# Designing a minibinder against acylphosphatase

The target is acylphosphatase from Lactococcus lactis subsp. lactis.

Target sequence: MFKVKMIVSGRVQGVGFRYFVIISARELGILGRVWNNDDGTVEILAQTEDEKKLEEFTAIVRGEKSSKGRLSPFAKVTDVKSSPANFPDFTDFNIKY

Starting binder sequence: NNNELTKEEEEIIKKALEAYRKFKKGEISLEELEKELDKLIKEYLEIKGLYTEELFEEVVKIFKVYFDISKMKNDADARDYMFGVIMYVKKLQ

Structure prediction before any mutation:
Amino acid sequence: MFKVKMIVSGRVQGVGFRYFVIISARELGILGRVWNNDDGTVEILAQTEDEKKLEEFTAIVRGEKSSKGRLSPFAKVTDVKSSPANFPDFTDFNIKY
Amino acid sequence: NNNELTKEEEEIIKKALEAYRKFKKGEISLEELEKELDKLIKEYLEIKGLYTEELFEEVVKIFKVYFDISKMKNDADARDYMFGVIMYVKKLQ
Repeated sequence: MFKVKMIVSGRVQGVGFRYFVIISARELGILGRVWNNDDGTVEILAQTEDEKKLEEFTAIVRGEKSSKGRLSPFAKVTDVKSSPANFPDFTDFNIKY
Repeated sequence: NNNELTKEEEEIIKKALEAYRKFKKGEISLEELEKELDKLIKEYLEIKGLYTEELFEEVVKIFKVYFDISKMKNDADARDYMFGVIMYVKKLQ
């Protein structure tokens, strides 16, 4: 099981970015959560048993690869910091409130 | 780069924000907010010439299962919801 945390910077809140992340994660079978932080970033917890799917998902979040999700023309990712993380297992991918 | 949303799409988002703000002020119930958001999804599908009962129900299912409307905290949450719908529908074309 591979588990990462991503901190996404840019114009990423209120522009449909979390929806784009959800659709992209579900397309690849990625489990986890996505939410807006108070500092304007978006945080993602992503888990999968398939390291290649995790690499693909990360590339999609960075804007380096297309997915079935369509990124809003108002959204702009300027940075993604990815690191190993520890969190309880998820059974789906959704927004964390 | 400039906004790629049409005037109709911007109006749909504006109406969703107006409904959310009324809900936040207590002027409408959660049920009334949900009905207004459903109405806006239907209006958008009609504007795009894509409306069928089956597609409408599919979109509503996706967005109500994935976004908990009752837990929206701010305008960004409401914008994300309707932006998500618009982007999903545009991808179908």

All structures and binding outcomes here are computed predictions, not measurements.

## Design 1: F63Y and K71I

The starting binder is the current lead. Its Phe63, in helix 3, rests against target Tyr19, and its loop residue Lys71 against target Tyr97. Is a variant with F63Y and K71I worth pursuing for binding?

Result: No, it is predicted to bind worse. The binder has no reliable placement on the target, and this design alone cannot tell us which substitution is responsible.

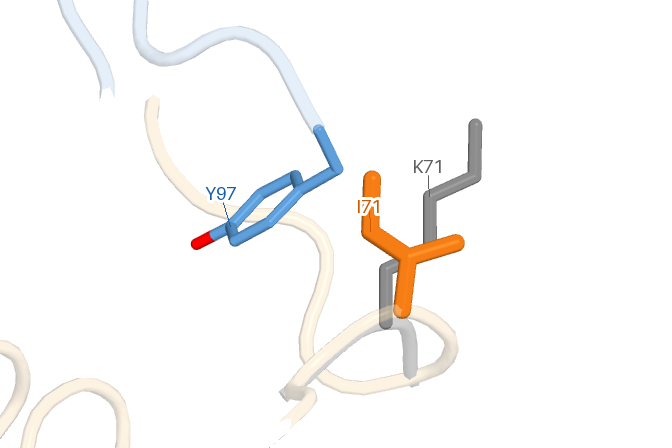
Binder substitution K71I beside target Tyr97, with the old side chain in gray, the new one in orange and the target in blue. The close-ups each come from a single predicted structure, whose polar contacts are dashed; the description keeps to bonds found in a majority of the models.

## Design 2: G84W

Binder Gly84, in helix 4, only grazes target Tyr19. What is the predicted binding consequence of G84W?

Result: Decline. No well-defined complex emerges. Glycine has no side chain, so a bulky indole probably demands more room than this spot offers.

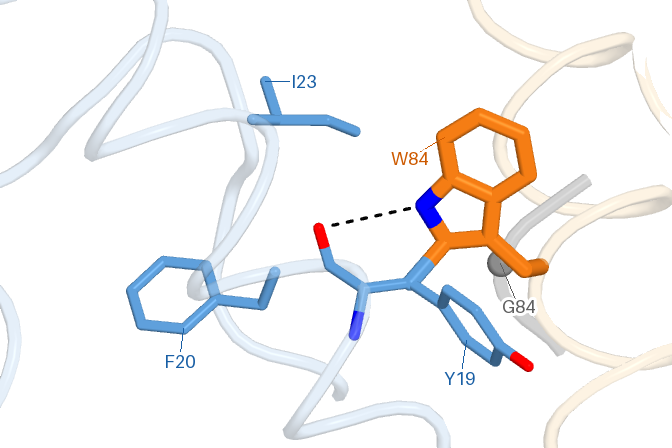
Binder substitution G84W with target Tyr19, Phe20 and Ile23.

## Design 3: M87R

Further along binder helix 4, Met87 lies against the target loop residues Arg70, Ser72 and Pro73. Is M87R predicted to be a gain-of-affinity substitution?

Result: No, it reduces predicted affinity. The binder's position becomes uncertain. Replacing a nonpolar side chain with a positive one may spoil the packing and repel target Arg70.

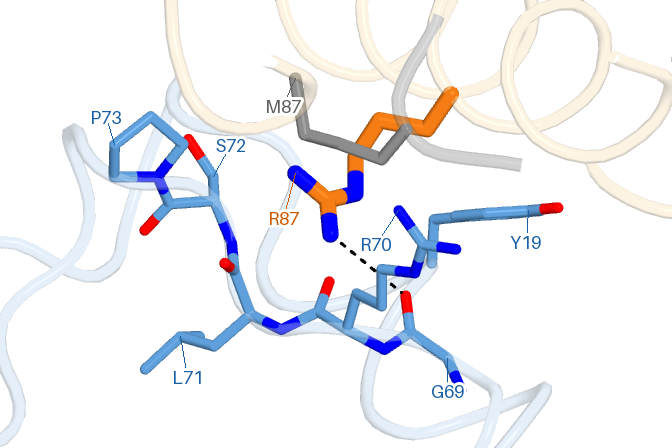
Binder substitution M87R with target Tyr19 and the stretch from Gly69 to Pro73.

## Design 4: F63Y

Return to binder Phe63 and its contact with target Tyr19. What would you predict for complex formation with F63Y alone?

Result: It is predicted to be essentially unaffected, and the current lead stays. Tyr63 still meets target Tyr19, while binder Tyr66 picks up target Ile23 and binder Lys90 loses target Arg70. The added hydroxyl seems tolerated, which implicates K71I, alone or in combination, in the decline of design 1.

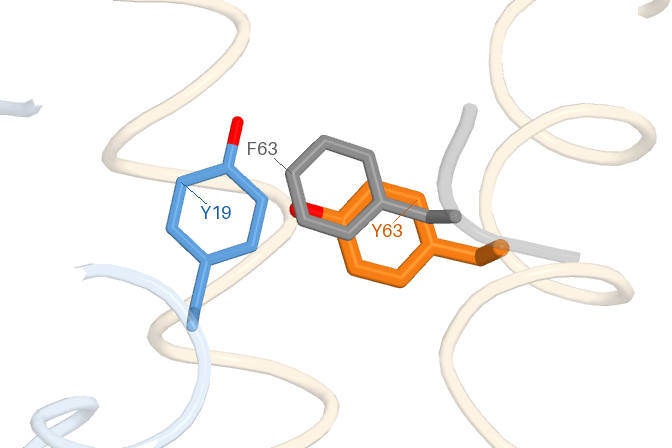
Binder substitution F63Y beside target Tyr19.

## Design 5: F67W

Binder Phe67 reaches from a loop to target Tyr19, Ile22 and Ile95. Can you tell me whether F67W should make this a weaker binder?

Result: Not weaker, just about equivalent in the prediction, so Phe67 stays. Trp67 keeps target Ile95 but trades Tyr19 and Ile22 for Arg18. The larger ring apparently finds a different but comparable fit.

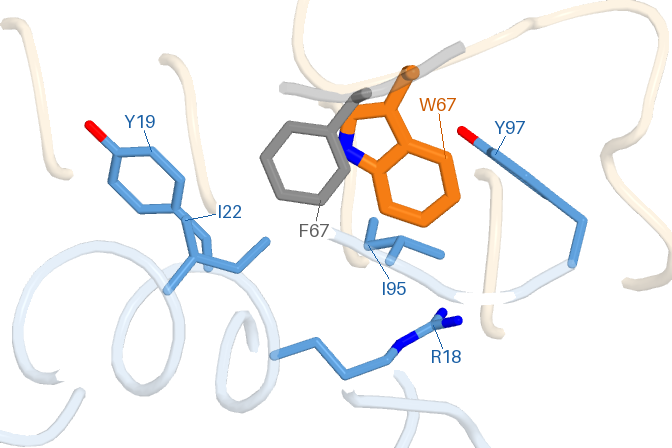
Binder substitution F67W among target Arg18, Tyr19, Ile22, Ile95 and Tyr97.

## Design 6: Y66E

Binder Tyr66, in helix 3, contacts target Ile22 and Arg26 and hydrogen-bonds to that arginine. Is Y66E expected to enhance or reduce affinity?

Result: It is expected to do neither, and is not kept. Glu66 forms a salt bridge with target Arg26 and a backbone hydrogen bond to target Tyr97, while binder Lys91 loses target Lys68. The new polar interactions may roughly repay the lost ring packing.

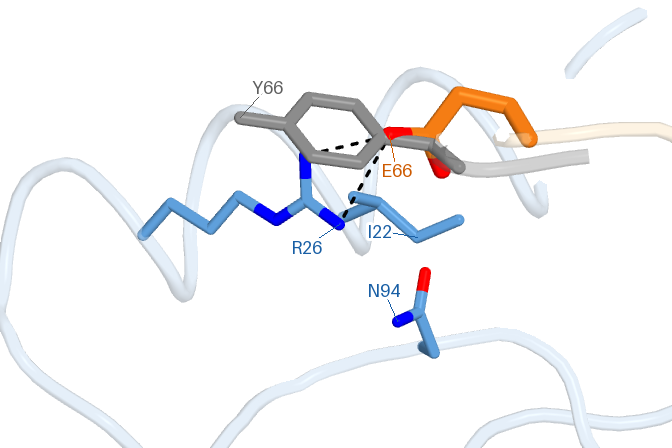
Binder substitution Y66E with target Ile22, Arg26 and Asn94.

## Design 7: F83D

Binder Phe83, in helix 4, nestles against target Val15, Ser72 and Phe74. Is the F83D variant worth pursuing for binding?

Result: No, its predicted binding is worse. The complex cannot be modelled with confidence. Aspartate is short, charged and costly to take out of water, so it is probably a poor partner for valine and phenylalanine.

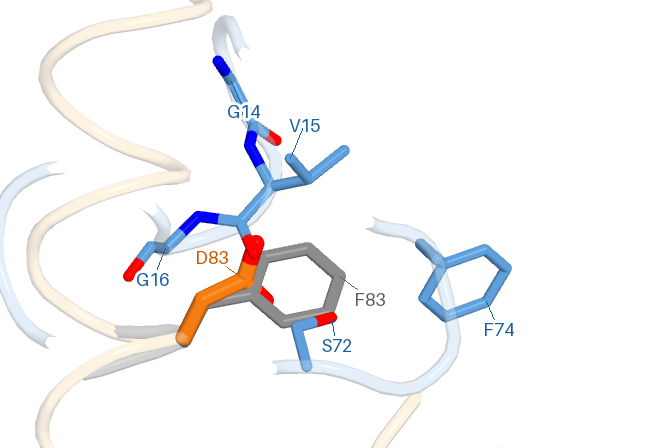
Binder substitution F83D, laid onto the earlier design's pose, with target Gly14, Val15, Gly16, Ser72 and Phe74.

## Design 8: D68E and F83I

Binder Asp68, in a loop, touches target Tyr97 and makes a backbone hydrogen bond to it; binder Phe83 meets target Val15, Ser72 and Phe74. What is the predicted binding consequence of D68E with F83I?

Result: None. Neither substitution is carried forward. Glu68 preserves both interactions with target Tyr97, and Ile83 sits against target Val15 and Gly16. Keeping each position's chemical character seems sufficient, although opposing effects could be cancelling.

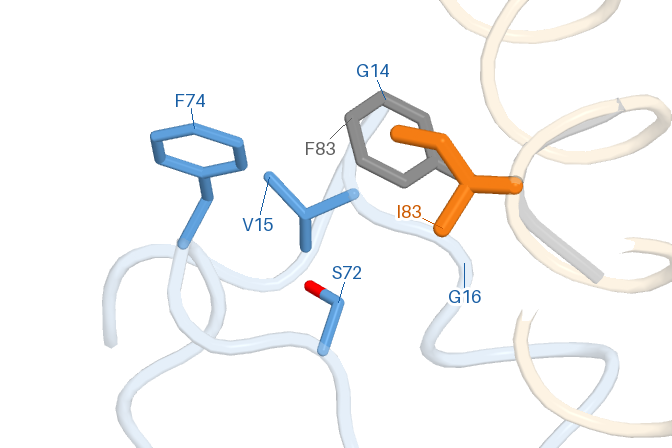
Binder substitution F83I with target Gly14, Val15, Gly16, Ser72 and Phe74.

## Design 9: D77S

Binder Asp77, in helix 4, forms a salt bridge with target Arg18. Does D77S bring a gain in predicted affinity?

Result: No, computed affinity falls. No dependable bound arrangement is found. Serine can hydrogen-bond but has no charge, so losing the salt bridge is the likely cause.

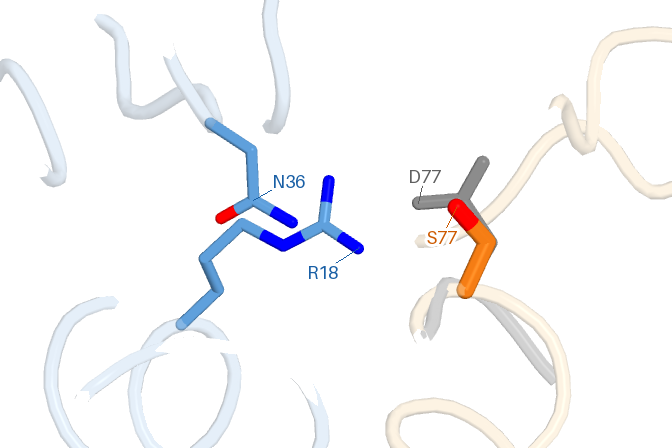
Binder substitution D77S with target Arg18 and Asn36.

## Design 10: E4D

Glu4, in the binder's N-terminal loop, leans on target Pro73. What would you predict for complex formation with E4D?

Result: It is predicted to stay about the same, and so does the current lead. The shorter Asp4 hardly reaches target Pro73, suggesting that the glutamate's contact contributes little.

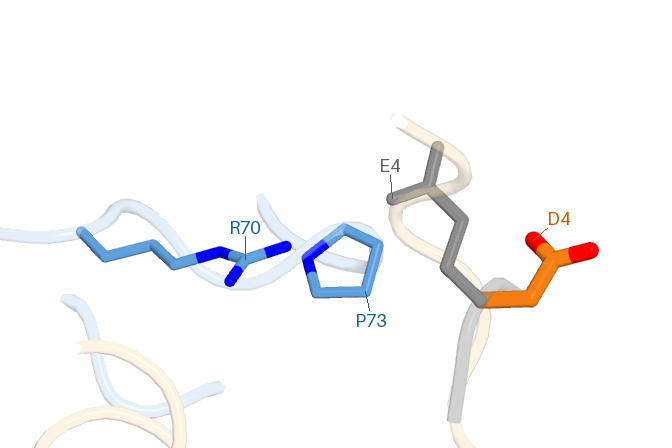
Binder substitution E4D near target Arg70 and Pro73.

## Design 11: K91L

Binder Lys91, late in helix 4, lies alongside target Lys68. Would you expect K91L to make this a weaker binder?

Result: It is predicted to be roughly equivalent, and Lys91 stays. Leu91 contacts target Phe20 instead, and binder Lys90 loses target Arg70. The new hydrophobic contact may simply balance those given up.

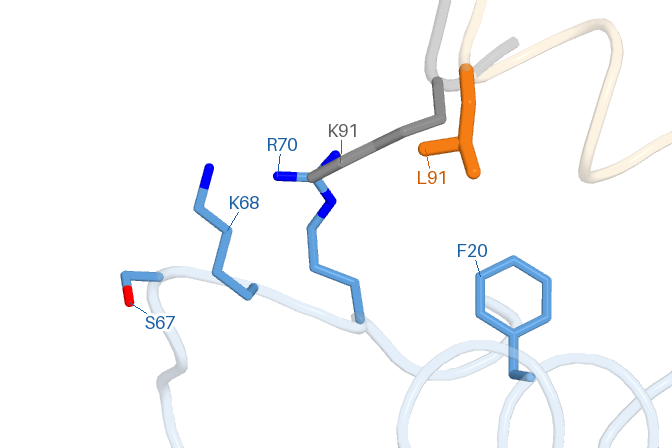
Binder substitution K91L with target Phe20, Ser67, Lys68 and Arg70.

## Design 12: E4A and Y66I

Binder Glu4 touches target Pro73, while binder Tyr66 lies against target Ile22 and Arg26, hydrogen-bonding to the latter. Are E4A and Y66I together expected to enhance or reduce affinity?

Result: They are expected to enhance it greatly, and this design becomes the current lead. Ala4 only brushes target Pro73, which binder Asn3 now contacts. Ile66 settles against target Tyr19, which binder Phe67 leaves.

A branched hydrophobic side chain may suit that target ring, and alanine may let the N-terminal loop sit better. Neither substitution is tested alone, so neither can claim the gain.

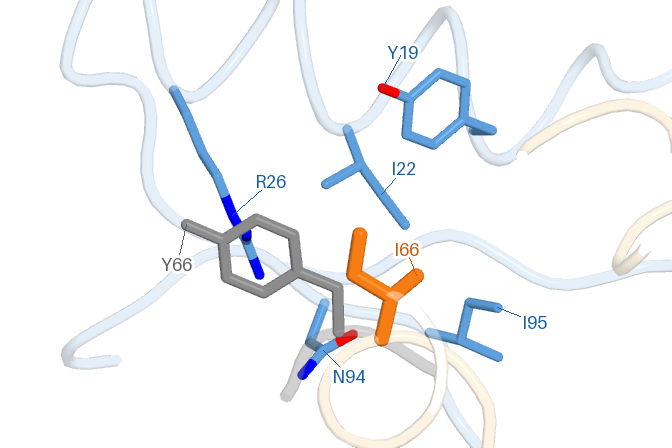
Binder substitution Y66I with target Tyr19, Ile22, Arg26, Asn94 and Ile95.

## Design 13: R79K

Binder Arg79, in helix 4, rests on target Gly14 and hydrogen-bonds to its backbone. Is R79K worth pursuing?

Result: Not for binding, which is predicted to be about unchanged; Arg79 stays. Lys79 keeps the contact with target Gly14 without the hydrogen bond. That bond seems dispensable when a long, positive side chain remains.

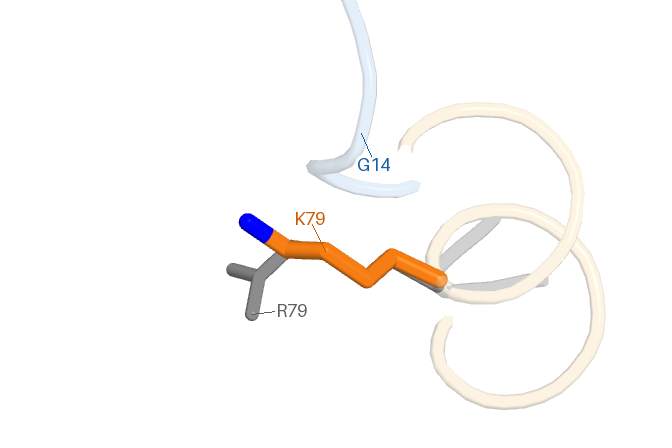
Binder substitution R79K beside target Gly14.

## Design 14: A4L

In the current lead, loop residue Ala4 makes only glancing contact with target Pro73. Which verdict describes the predicted binding consequence of A4L?

Result: Improvement. This design becomes the current lead. Leu4 merely skims target Phe74, so its own contacts do not explain the gain. Binder Met87 gains target Gly16 and Phe20 while losing Ser72, so the benefit may come indirectly, through the seating of helix 4.

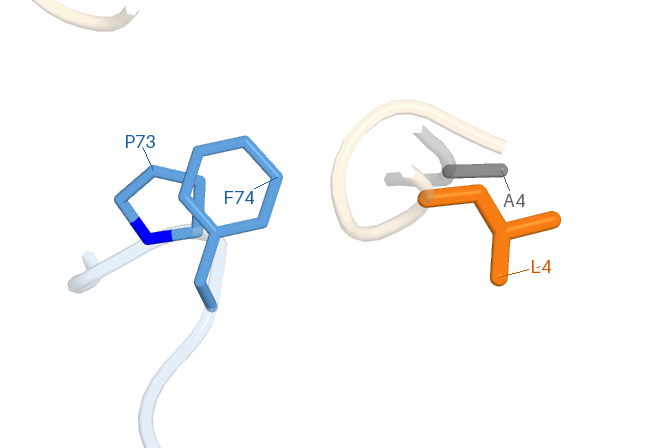
Binder substitution A4L near target Pro73 and Phe74.

## Design 15: L5V

Next in the same loop, binder Leu5 presses against target Phe74. Is L5V predicted to be a gain-of-affinity substitution?

Result: No, it lowers predicted affinity. Val5 touches both target Pro73 and Phe74, but binder Met87 loses target Tyr19 and Phe20 and regains Ser72. The shorter side chain may draw the loop closer at the expense of better packing elsewhere.

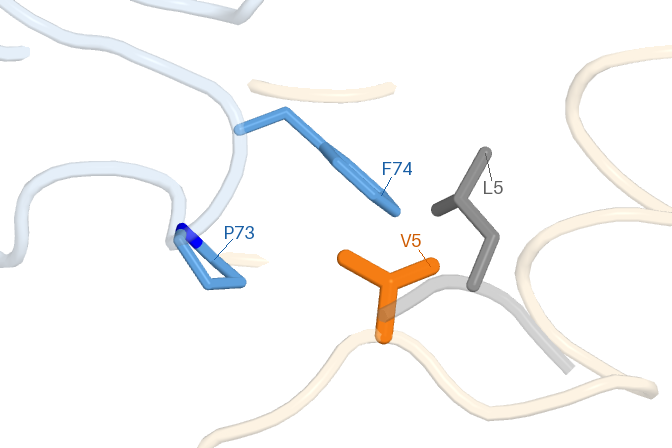
Binder substitution L5V with target Pro73 and Phe74.

## Design 16: F83N

Binder Phe83 now covers target Gly14, Val15, Gly16 and Phe74. What would you predict for complex formation with F83N?

Result: It is predicted to be strongly disfavored. Asn83 still touches target Val15 and Phe74 and hydrogen-bonds to the Gly14 backbone, while binder Arg79 loses its own bond there. A small polar amide apparently cannot replace the ring's broad hydrophobic surface.

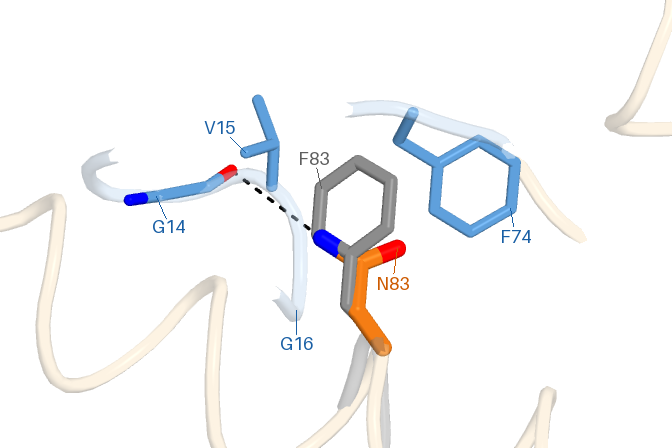
Binder substitution F83N with target Gly14, Val15, Gly16 and Phe74.

## Design 17: K90R

In the current lead, Lys90 of helix 4 has no lasting contact with the target. Can you tell me whether K90R should make this a weaker binder?

Result: Not weaker; it is predicted to be stronger, and becomes the current lead. Arg90 reaches target Phe74. Arginine is longer than lysine and its flat, charged tip suits aromatic rings, which plausibly explains the gain.

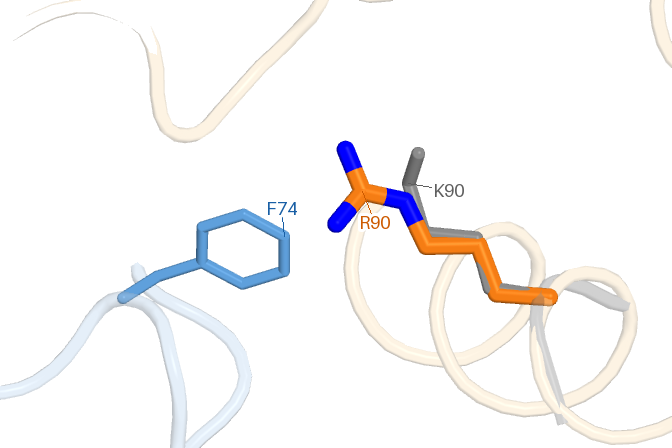
Binder substitution K90R beside target Phe74.

## Design 18: F83G

Binder Phe83 still spans target Gly14, Val15, Gly16 and Phe74. Is F83G expected to enhance or reduce affinity?

Result: It is expected to reduce it sharply. The binder has no convincing position on the target. Removing the side chain probably leaves a gap in the interface, and glycine may also loosen helix 4.

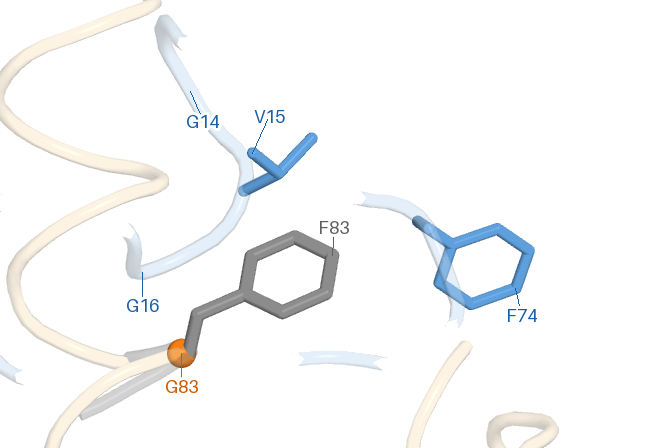
Binder substitution F83G with target Gly14, Val15, Gly16 and Phe74.

## Design 19: D68G

Binder loop residue Asp68 lies against target Tyr97 and makes a backbone hydrogen bond to it. Is the D68G variant worth pursuing for binding?

Result: No, it is predicted to bind worse. Gly68 scarcely meets target Tyr97, and binder Phe67 takes up a backbone hydrogen bond there. Binder Lys91 also moves out of range of the like-charged target Arg70. These changes apparently fail to offset the lost packing and a probably floppier loop.

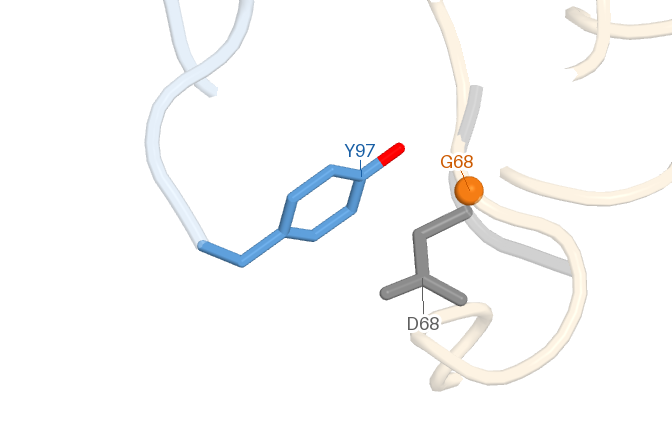
Binder substitution D68G beside target Tyr97.

## The best design

Design 17 ranks highest and is predicted to bind far better than the start. It carries E4L (by way of alanine), Y66I and K90R, and its interface is modelled with confidence.

Final binder sequence: NNNLLTKEEEEIIKKALEAYRKFKKGEISLEELEKELDKLIKEYLEIKGLYTEELFEEVVKIFKVIFDISKMKNDADARDYMFGVIMYVRKLQ

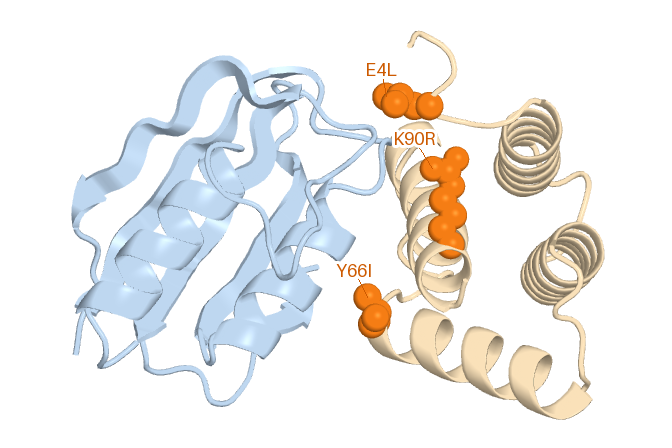
The whole final complex, with the target in pale blue, the binder in pale orange and the side chains that differ from the start as orange spheres.

## What does this target want from a binder?

The predictions favor a hydrophobic center on binder helix 4. Phe83 covers target Gly14 to Gly16 and Phe74, while binder Met87 reaches target Gly16, Tyr19, Phe20, Pro73 and Phe74. Isoleucine appears acceptable at binder position 83, though it is tested only alongside D68E.

Beside this center, they favor an acidic side chain at binder position 77, paired with target Arg18. Binder Asp80 shares that arginine and hydrogen-bonds to the target backbone from Gly14 to Gly16; it looks important but is never varied. Arginine and lysine both serve at binder position 79.

Near target Phe74, the preferred binder residues are Leu4, Leu5 and Arg90. Target Tyr19 is met by phenylalanine or tyrosine at binder position 63 and by binder Ile66, whose own contribution remains unresolved. Binder position 67 accepts phenylalanine or tryptophan against target Ile95, and binder Asp68 and Lys71 are worth keeping against target Tyr97.

On the binder, the predictions argue against aspartate, asparagine or glycine at 83, tryptophan at 84, arginine at 87, serine at 77, valine at 5 and glycine at 68. Broadly, they favor preserving the nonpolar center and its neighboring salt bridges while refining the packing around them.